# Nanobody design against a DUF192 domain-containing protein

Target, a DUF192 domain-containing protein from Microbacteriaceae: MTRQPSPTAKDALLRAASGQGADMFDDGYALHPIARQAAIATPSHWADLFVVSVDADGWVELADLDGGSVRCWHYDDLRDLLAPGAPVAVHTLYGVLAAGDELLNVSLARG

Starting nanobody, numbered sequentially rather than by an antibody scheme: QVQLQESGGGLVQPGGSLRLSCAASGSIFPPNLMGWYRQVPGKERELVATINKGGRTLFADSARGRFTISRGNAKNTVYLQMNNLKPEDTAVYYCWSRDWAVGPTSTWGQGTQVTVSS

Predicted complex (target, then binder):
């Protein structure tokens, strides 16, 4: 059974800022500069997490220290950037993964 | 901007103990996550232990059972108690934190040397 995701606040932001033709900025692909700035400007949406696993197909399993978990996806292989146990953060409103000095656009999967 | 200052490194014999301290300053709010990484020359930094504001901890496998981490939240200070030290624990130990008030990037201390040698 397939479910199309609901439009997100990020989708609305990108459409308003970019107009049409922004497929390269779809969830899990390139991080649009406006989405980057919006994530930085809204610090209350960052969740502290730790890497549980990273696979070759762009899937990342994350967990916090309080029993929560998040699964996310990015189009590129992240195993050179992310190591199991490493601390990261996810911006839950705009789908941005912070790992070291890198900010990556991610698709957030329901757990 | 958060600044981190480590102390407590030194030379100890195998089986000995050291306590590392790290004080965070330059921010009104204490960072949510603080912790310790270590680096052996020629290798990448590796996580040792972290602690959040609520006192919940995570340890690398190499540290579990031998190290403890604690936090004085009112003083923006984190402590790493290292017991039963082994020669493979020899490294530069770096305090680490994240300060969301200035962005999602990490802050590092300058490092303190721990040497375990007979």
């Amino acid at each position: 059974m397939t479910r199309q995701p609901s439009p997100t606040a990020k989708d609305a932001l990108l459409r308003a800022a970019s107009g049409q033709g922004a497929d390269m900025f779809d969830d899990g692909y390139a991080l649009h500069p406006i989405a980057r700035q919006a994530a930085i400007a809204t610090p209350s949406h960052w969740a502290d997490l730790f890497v549980v696993s990273v696979d070759a197909d762009g899937w990342v399993e994350l967990a916090d220290l309080d029993g929560g978990s998040v699964r996310c996806w990015h189009y590129d292989d992240l195993r050179d950037l992310l190591a199991p146990g490493a601390p990261v953060a996810v911006h839950t409103l705009y789908g941005v993964l912070a790992a070291g000095d890198e900010l990556l656009n991610v698709s957030l999967a329901r757990g | 901007q958060v600044q981190l200052q480590e102390s407590g490194g030194g030379l100890v014999q195998p089986g000995g103990s050291l306590r590392l301290s790290c004080a965070a300053s330059g921010s009104i709010f204490p960072p949510n996550l603080m912790g310790w990484y270590r680096q052996v020359p020629g290798k990448e930094r590796e996580l040792v232990a972290t602690i959040n504001k609520g006192g919940r901890t995570l340890f690398a496998d190499s540290a579990r059972g031998r190290f403890t981490i604690s936090r004085g939240n009112a003083k923006n200070t984190v402590y790493l108690q290292m017991n039963n030290l082994k020669p493979e624990d020899t490294a530069v130990y770096y305090c680490w934190s994240r300060d969301w008030a200035v962005g999602p990037t990490s802050t590092w201390g300058q490092g303190t040397q721990v040497t375990v040698s007979s």

All structures and effects described here come from a computational model and have not been checked by experiment.

## 1. L33H and W100Q

With L33H in CDR1 and W100Q in CDR3, predicted affinity rises sharply. The starting nanobody has no reliable placement on the target, but this variant does. Binder H33 hydrogen-bonds to target D48 and rests against target F50 and L65, while binder Q100 brushes target P43 and W46 through D48.

Histidine plausibly suits this spot because its ring can both cover hydrophobic side chains and bond to a carboxylate, although neither substitution is tested alone. The variant becomes the parent sequence.

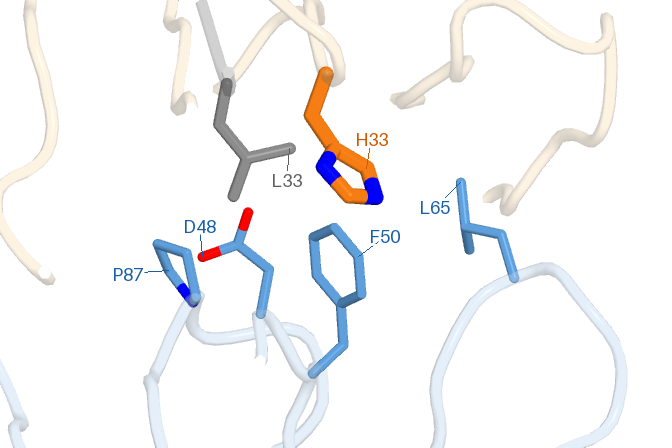
L33H beside target D48, F50 and L65, with the old side chain in gray, the new one in orange and target residues in blue. Throughout, dashed lines are the polar contacts of just the one model drawn; the text counts only contacts that most of the models share.

## 2. L58F and D99T

Combining L58F in CDR2 with D99T in CDR3 is predicted to be strongly deleterious. The model can no longer place the binder reliably. In the parent, binder L58 lies against target F50 and L65, whereas D99 has no steady partner. A rigid aromatic ring may fit that patch less well than leucine, but an indirect effect of D99T is also possible.

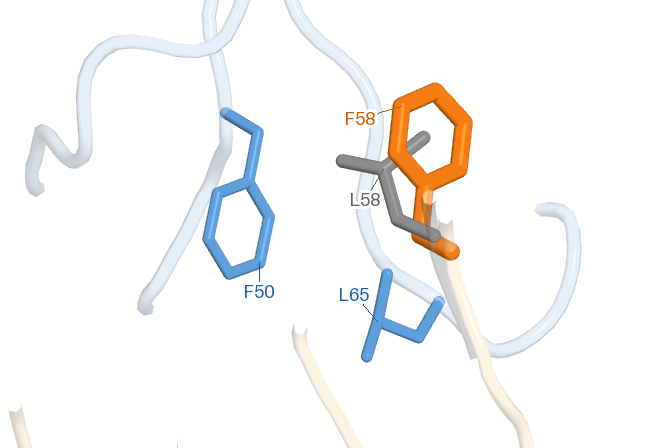
L58F near target F50 and L65, overlaid on the parent's pose.

## 3. S106D

S106D in CDR3 is predicted to strengthen binding. Both serine and aspartate only graze target P87, so the contacts do not explain the gain. The substitution is carried forward.

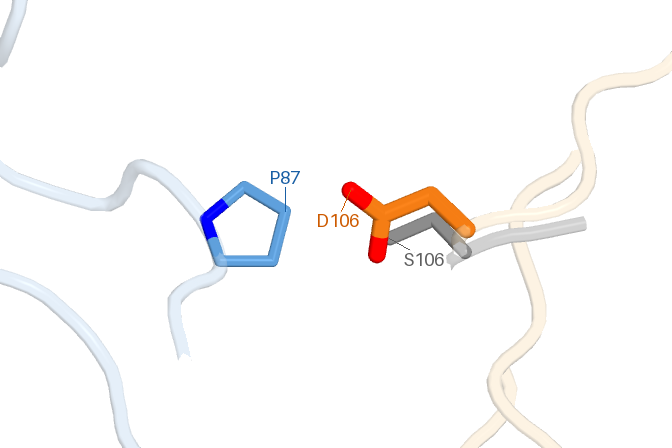
S106D beside target P87.

## 4. N52S, T57F and R98P

The variant with N52S and T57F in CDR2 and R98P in CDR3 ranks far worse. Its position on the target becomes uncertain.

In the parent, binder R98 forms a salt bridge with target D48 and a hydrogen bond to the backbone of target V88. Proline can supply neither. Binder N52 hydrogen-bonds to target D66 and leans on target L65, which the shorter serine may not reach, while T57 is peripheral. Losing polar anchors in both loops could account for the result.

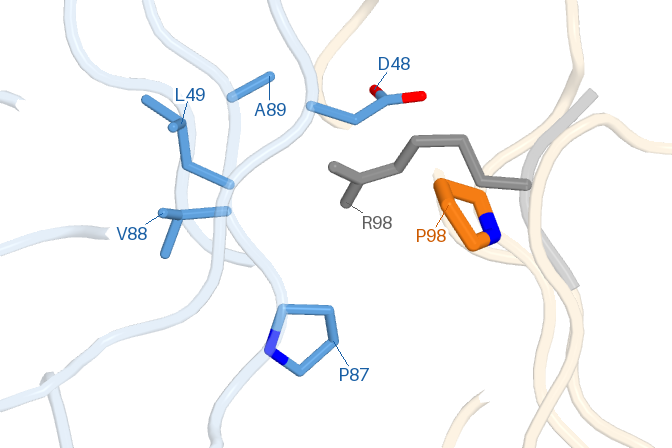
R98P near target D48 and V88, overlaid on the parent's pose.

## 5. R56K, L58Y and P104S

Predicted binding is reduced by R56K and L58Y in CDR2 together with P104S in CDR3. The nanobody adopts a different pose. Binder position 56 moves from target L65 to F50 and G67, and position 58 leaves target F50 and L65 for P84 and G85. Binder P104 sits against target W46 and A98, but serine finds no lasting contact. The new arrangement seems a poor exchange for the parent's hydrophobic contacts.

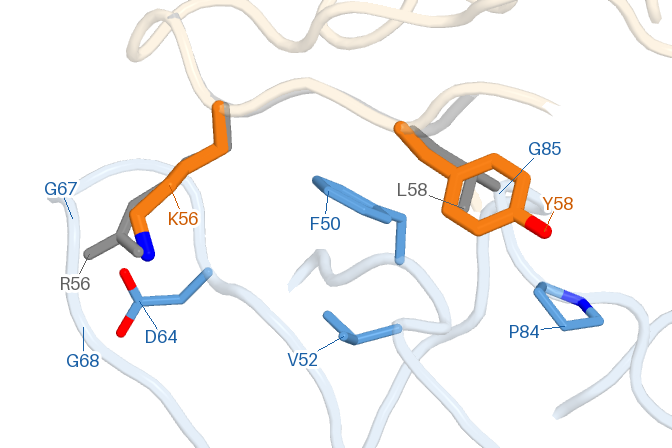
L58Y and R56K near target F50, G67, P84 and G85, with the parent overlaid on the new pose.

## 6. R56L, R98I and P104G

Predicted affinity falls steeply with R56L, R98I and P104G. No dependable pose remains. Isoleucine at binder position 98 cannot pair with target D48, and glycine at 104 gives up the ring that meets target W46 while probably loosening CDR3. Leucine at 56 could in principle still cover target L65, so the CDR3 changes are the likelier causes.

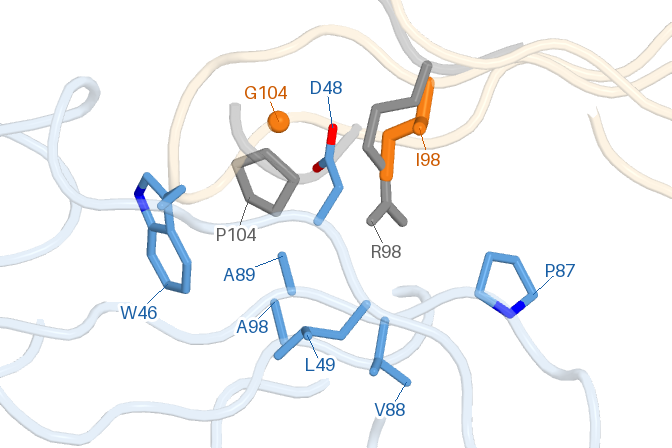
R98I and P104G near target W46, D48 and V88, overlaid on the parent's pose.

## 7. H33R, T50F and R98K

H33R, T50F in CDR2 and R98K are together predicted to weaken binding greatly. The model finds no convincing complex. Binder H33 and T50 both touch target F50 in the parent, and larger replacements may crowd it. Lysine keeps the charge of binder R98 but lacks the branched guanidinium group, which may be needed to reach target D48 and the V88 backbone at once.

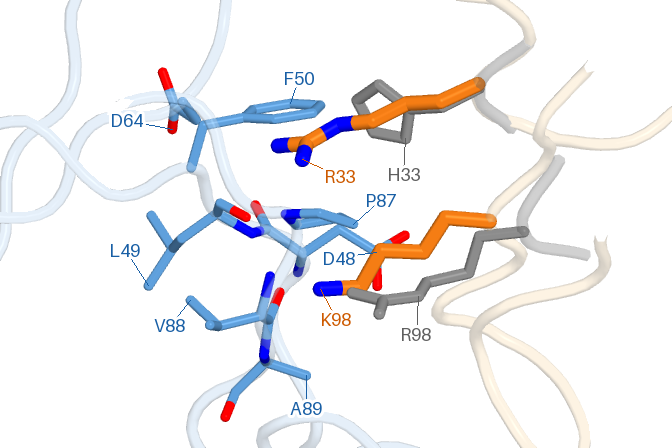
H33R and R98K near target D48, F50 and V88, overlaid on the parent's pose.

## 8. I51M

I51M in CDR2 is predicted to be neutral. Either side chain makes only glancing contact with target L65. The hydrogen bond from binder H33 to target D48 disappears without an evident cost, suggesting that it is not essential. The parent keeps I51.

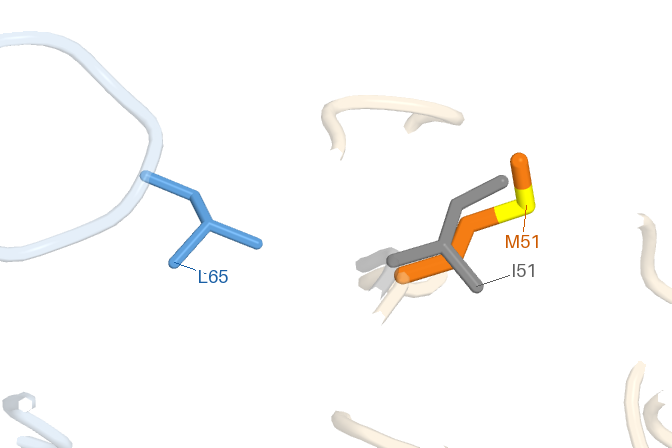
I51M beside target L65.

## 9. T50V, L58E and P104L

With T50V, L58E and P104L, the design ranks worse. Binder V50 keeps threonine's contact with target F50 and adds L65. Binder L104 stays on target W46, exchanging target A98 for I40. Binder E58, however, loses target F50 and only skims L65. A carboxylate is a poor match for that hydrophobic patch and may outweigh any benefit from the other substitutions.

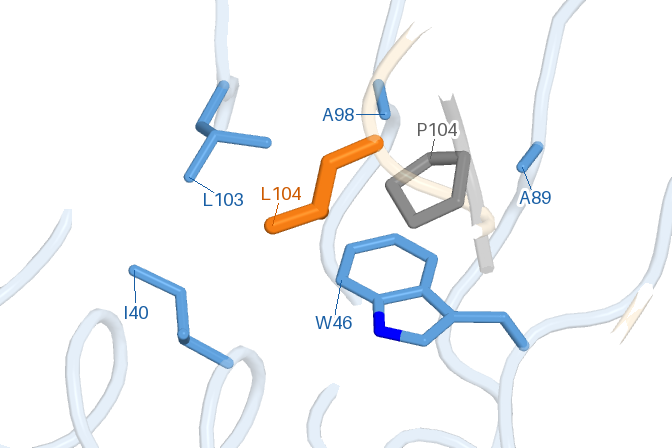
P104L among target I40, W46 and A98.

## 10. T50A, N52T and R98L

T50A, N52T and R98L bring a large drop in predicted affinity. The binding orientation is no longer well defined. Alanine offers target F50 less surface, threonine may not reproduce the bond from binder N52 to target D66, and leucine has no charge for target D48. Any of these could contribute.

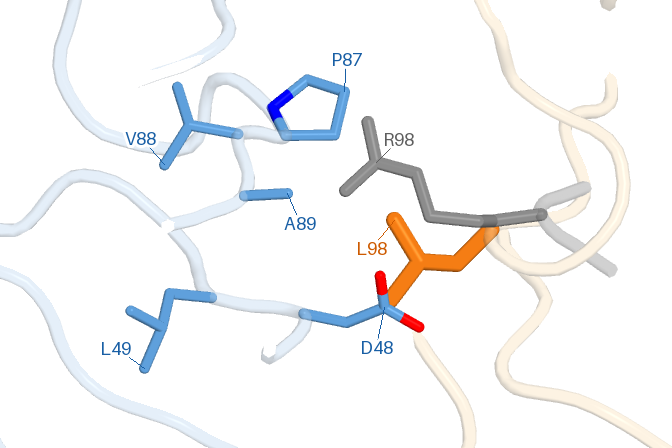
R98L near target D48 and V88, overlaid on the parent's pose.

## 11. R56K, D99L and V102F

Predicted binding is improved by R56K together with D99L and V102F in CDR3. Binder K56 lies on target L65 as arginine does, L99 has no more of a steady partner than aspartate, and F102 gains a light touch on target P43. Binder H33 loses its hydrogen bond to target D48, and binder P104 loses contact with target A98.

These small shifts do not clearly explain the gain. Removing a negative charge from a loop that faces target D48 might help, but no substitution is isolated. All three enter the parent sequence.

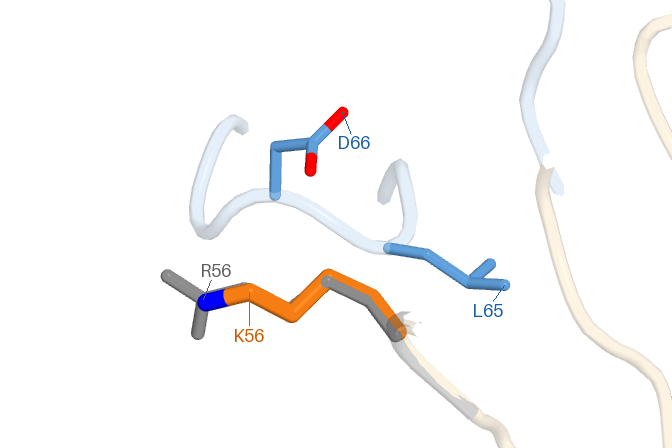
R56K beside target L65 and D66.

## 12. R98V and P104N

The pair R98V and P104N ranks far below the parent. The model cannot settle on a pose. Valine cannot make the polar bonds of binder R98 to target D48 and V88. Asparagine puts an amide where binder P104 now meets target W46 and A89, so CDR3 probably loses both polar and hydrophobic support.

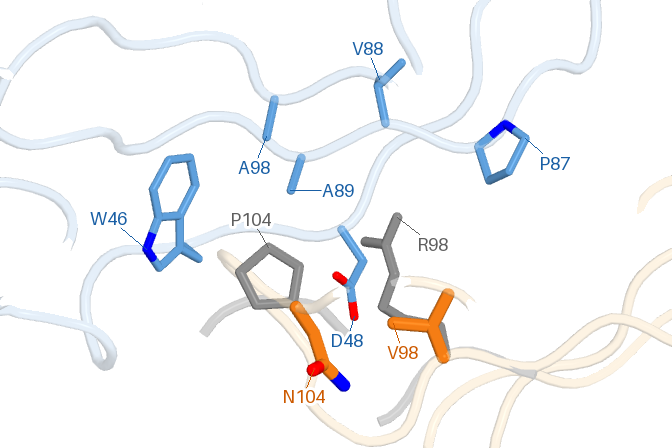
R98V and P104N near target W46, D48, V88 and A89, overlaid on the parent's pose.

## 13. H33Y and P104W

H33Y with P104W is predicted to reduce binding substantially. Binder Y33 covers target D48, F50 and L65 just as histidine does, but binder W104 leaves target W46 and A89 for target L103.

Elsewhere, binder Q100 loses the hydrogen bond and close contact it has with target D48 in the current parent, and binder W108 comes off target P87. New contacts from binder N32 to target D48 and binder R98 to target P87 evidently do not compensate. The bulky tryptophan may displace CDR3, though tyrosine could share responsibility.

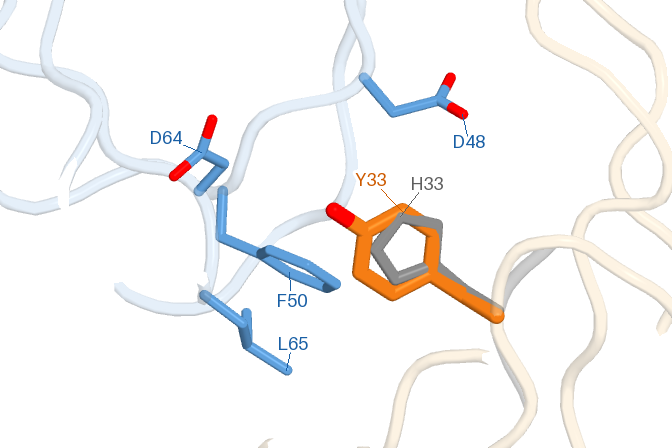
H33Y beside target D48, F50 and L65.

## 14. I51V and R98I

Predicted affinity falls markedly with I51V and R98I. The binder again lacks a reliable placement. Binder I51 hardly reaches target L65 and tolerates methionine in round 8, so a conservative change to valine is an unlikely cause. This points to the loss of binder R98 and its bonds to target D48 and V88.

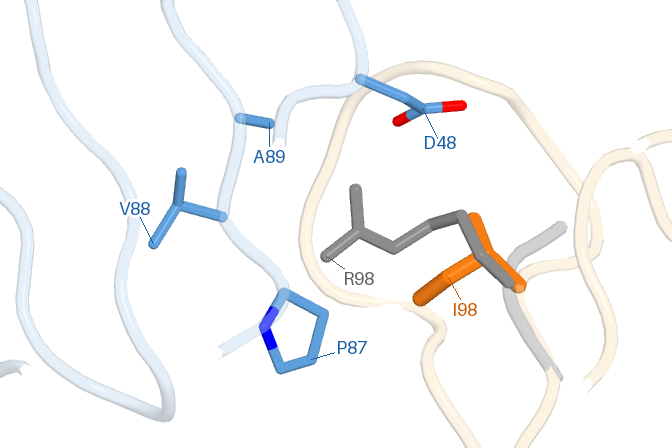
R98I near target D48 and V88, overlaid on the parent's pose.

## 15. W96R

W96R, at the base of CDR3, is predicted to be highly deleterious. This substitution alone leaves the model without a trustworthy pose. Binder W96 spans target F50 and P87, whose rings suit a broad aromatic partner. Arginine probably covers them poorly and brings a charge into a hydrophobic contact.

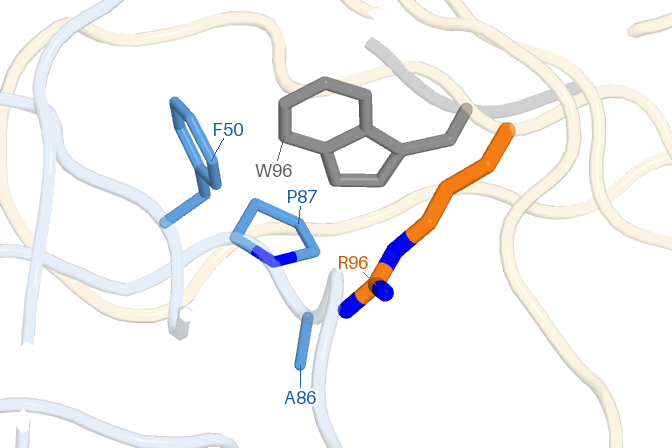
W96R near target F50 and P87, overlaid on the parent's pose.

## 16. N32S

N32S in CDR1 leaves predicted binding essentially unchanged. Serine hydrogen-bonds to target D48, which asparagine only brushes, while binder W108 loses contact with target P87. The changes may cancel, or another bond to an already engaged carboxylate may add little. The parent keeps N32.

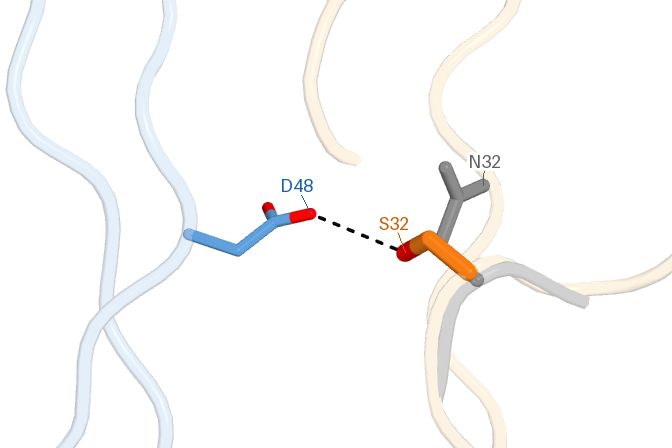
N32S beside target D48.

## 17. T50F, T57K and L58V

T50F, T57K and L58V, all in CDR2, rank much worse than the parent. No clear binding mode emerges. Phenylalanine at binder position 50 may crowd target F50, as suspected in round 7, and valine at 58 has less reach than leucine toward target F50 and L65. Binder T57 only skirts target L65, making its replacement a weaker suspect.

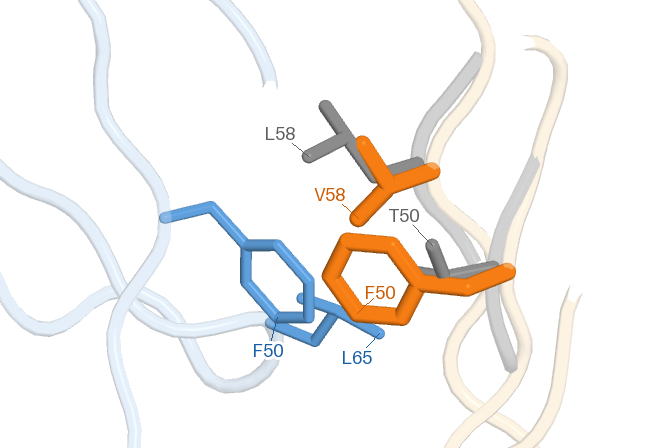
L58V and T50F near target F50 and L65, overlaid on the parent's pose.

## 18. R98K and G103R

R98K with G103R in CDR3 is predicted to weaken binding severely. The pose is again unresolved. Binder G103 passes lightly by target P43 and W46, where arginine may lack room or distort the loop. As in round 7, lysine may be an inadequate partner for target D48 and V88, but the accompanying substitution prevents a firm conclusion.

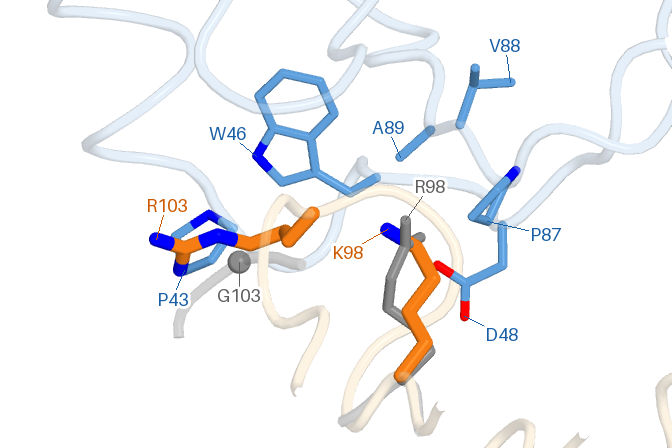
R98K and G103R near target P43, W46, D48 and V88, overlaid on the parent's pose.

## Final design

The best design comes from round 11 and carries L33H, R56K, D99L, W100Q, V102F and S106D. It ranks far better than the start, and its modelled interface is confident.

Final sequence: QVQLQESGGGLVQPGGSLRLSCAASGSIFPPNHMGWYRQVPGKERELVATINKGGKTLFADSARGRFTISRGNAKNTVYLQMNNLKPEDTAVYYCWSRLQAFGPTDTWGQGTQVTVSS

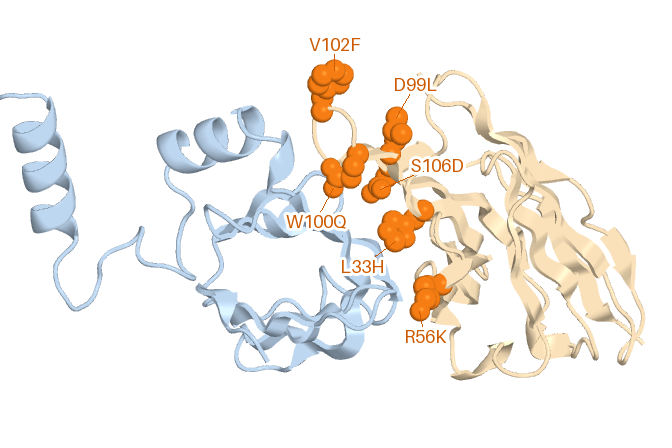
The final complex, with the target in pale blue, the binder in pale orange and side chains that differ from the start as orange spheres.

## What the target wants from a binder

The predictions favor polar partners for target D48. Binder R98 supplies a salt bridge and also bonds to the target V88 backbone, with binder Q100 and H33 alongside. Every variant lacking R98 ranks far worse, even with lysine, although each carries other substitutions too.

They also favor closely fitted cover for target F50, L65 and P87. Binder W96 has the most direct support, and is joined by the ring of H33, a compact T50, a hydrophobic L58 and the long chain of K56. Around this patch, binder N52 hydrogen-bonds to target D66 and binder P104 fits against target W46 and A89. The framework takes part as well: binder Y37 bonds to the target G85 backbone, L47 rests on target G85, and W108 meets target P87.

The changes to avoid are replacing binder R98, putting a charge at 96 or 58, and, more tentatively, adding aromatic bulk at 50 or 58 or giving up P104. Predicted gains also come with changes at binder positions that make little target contact, namely 106 and the group including 99 and 102, so the edges of CDR3 look like the best place to vary the sequence.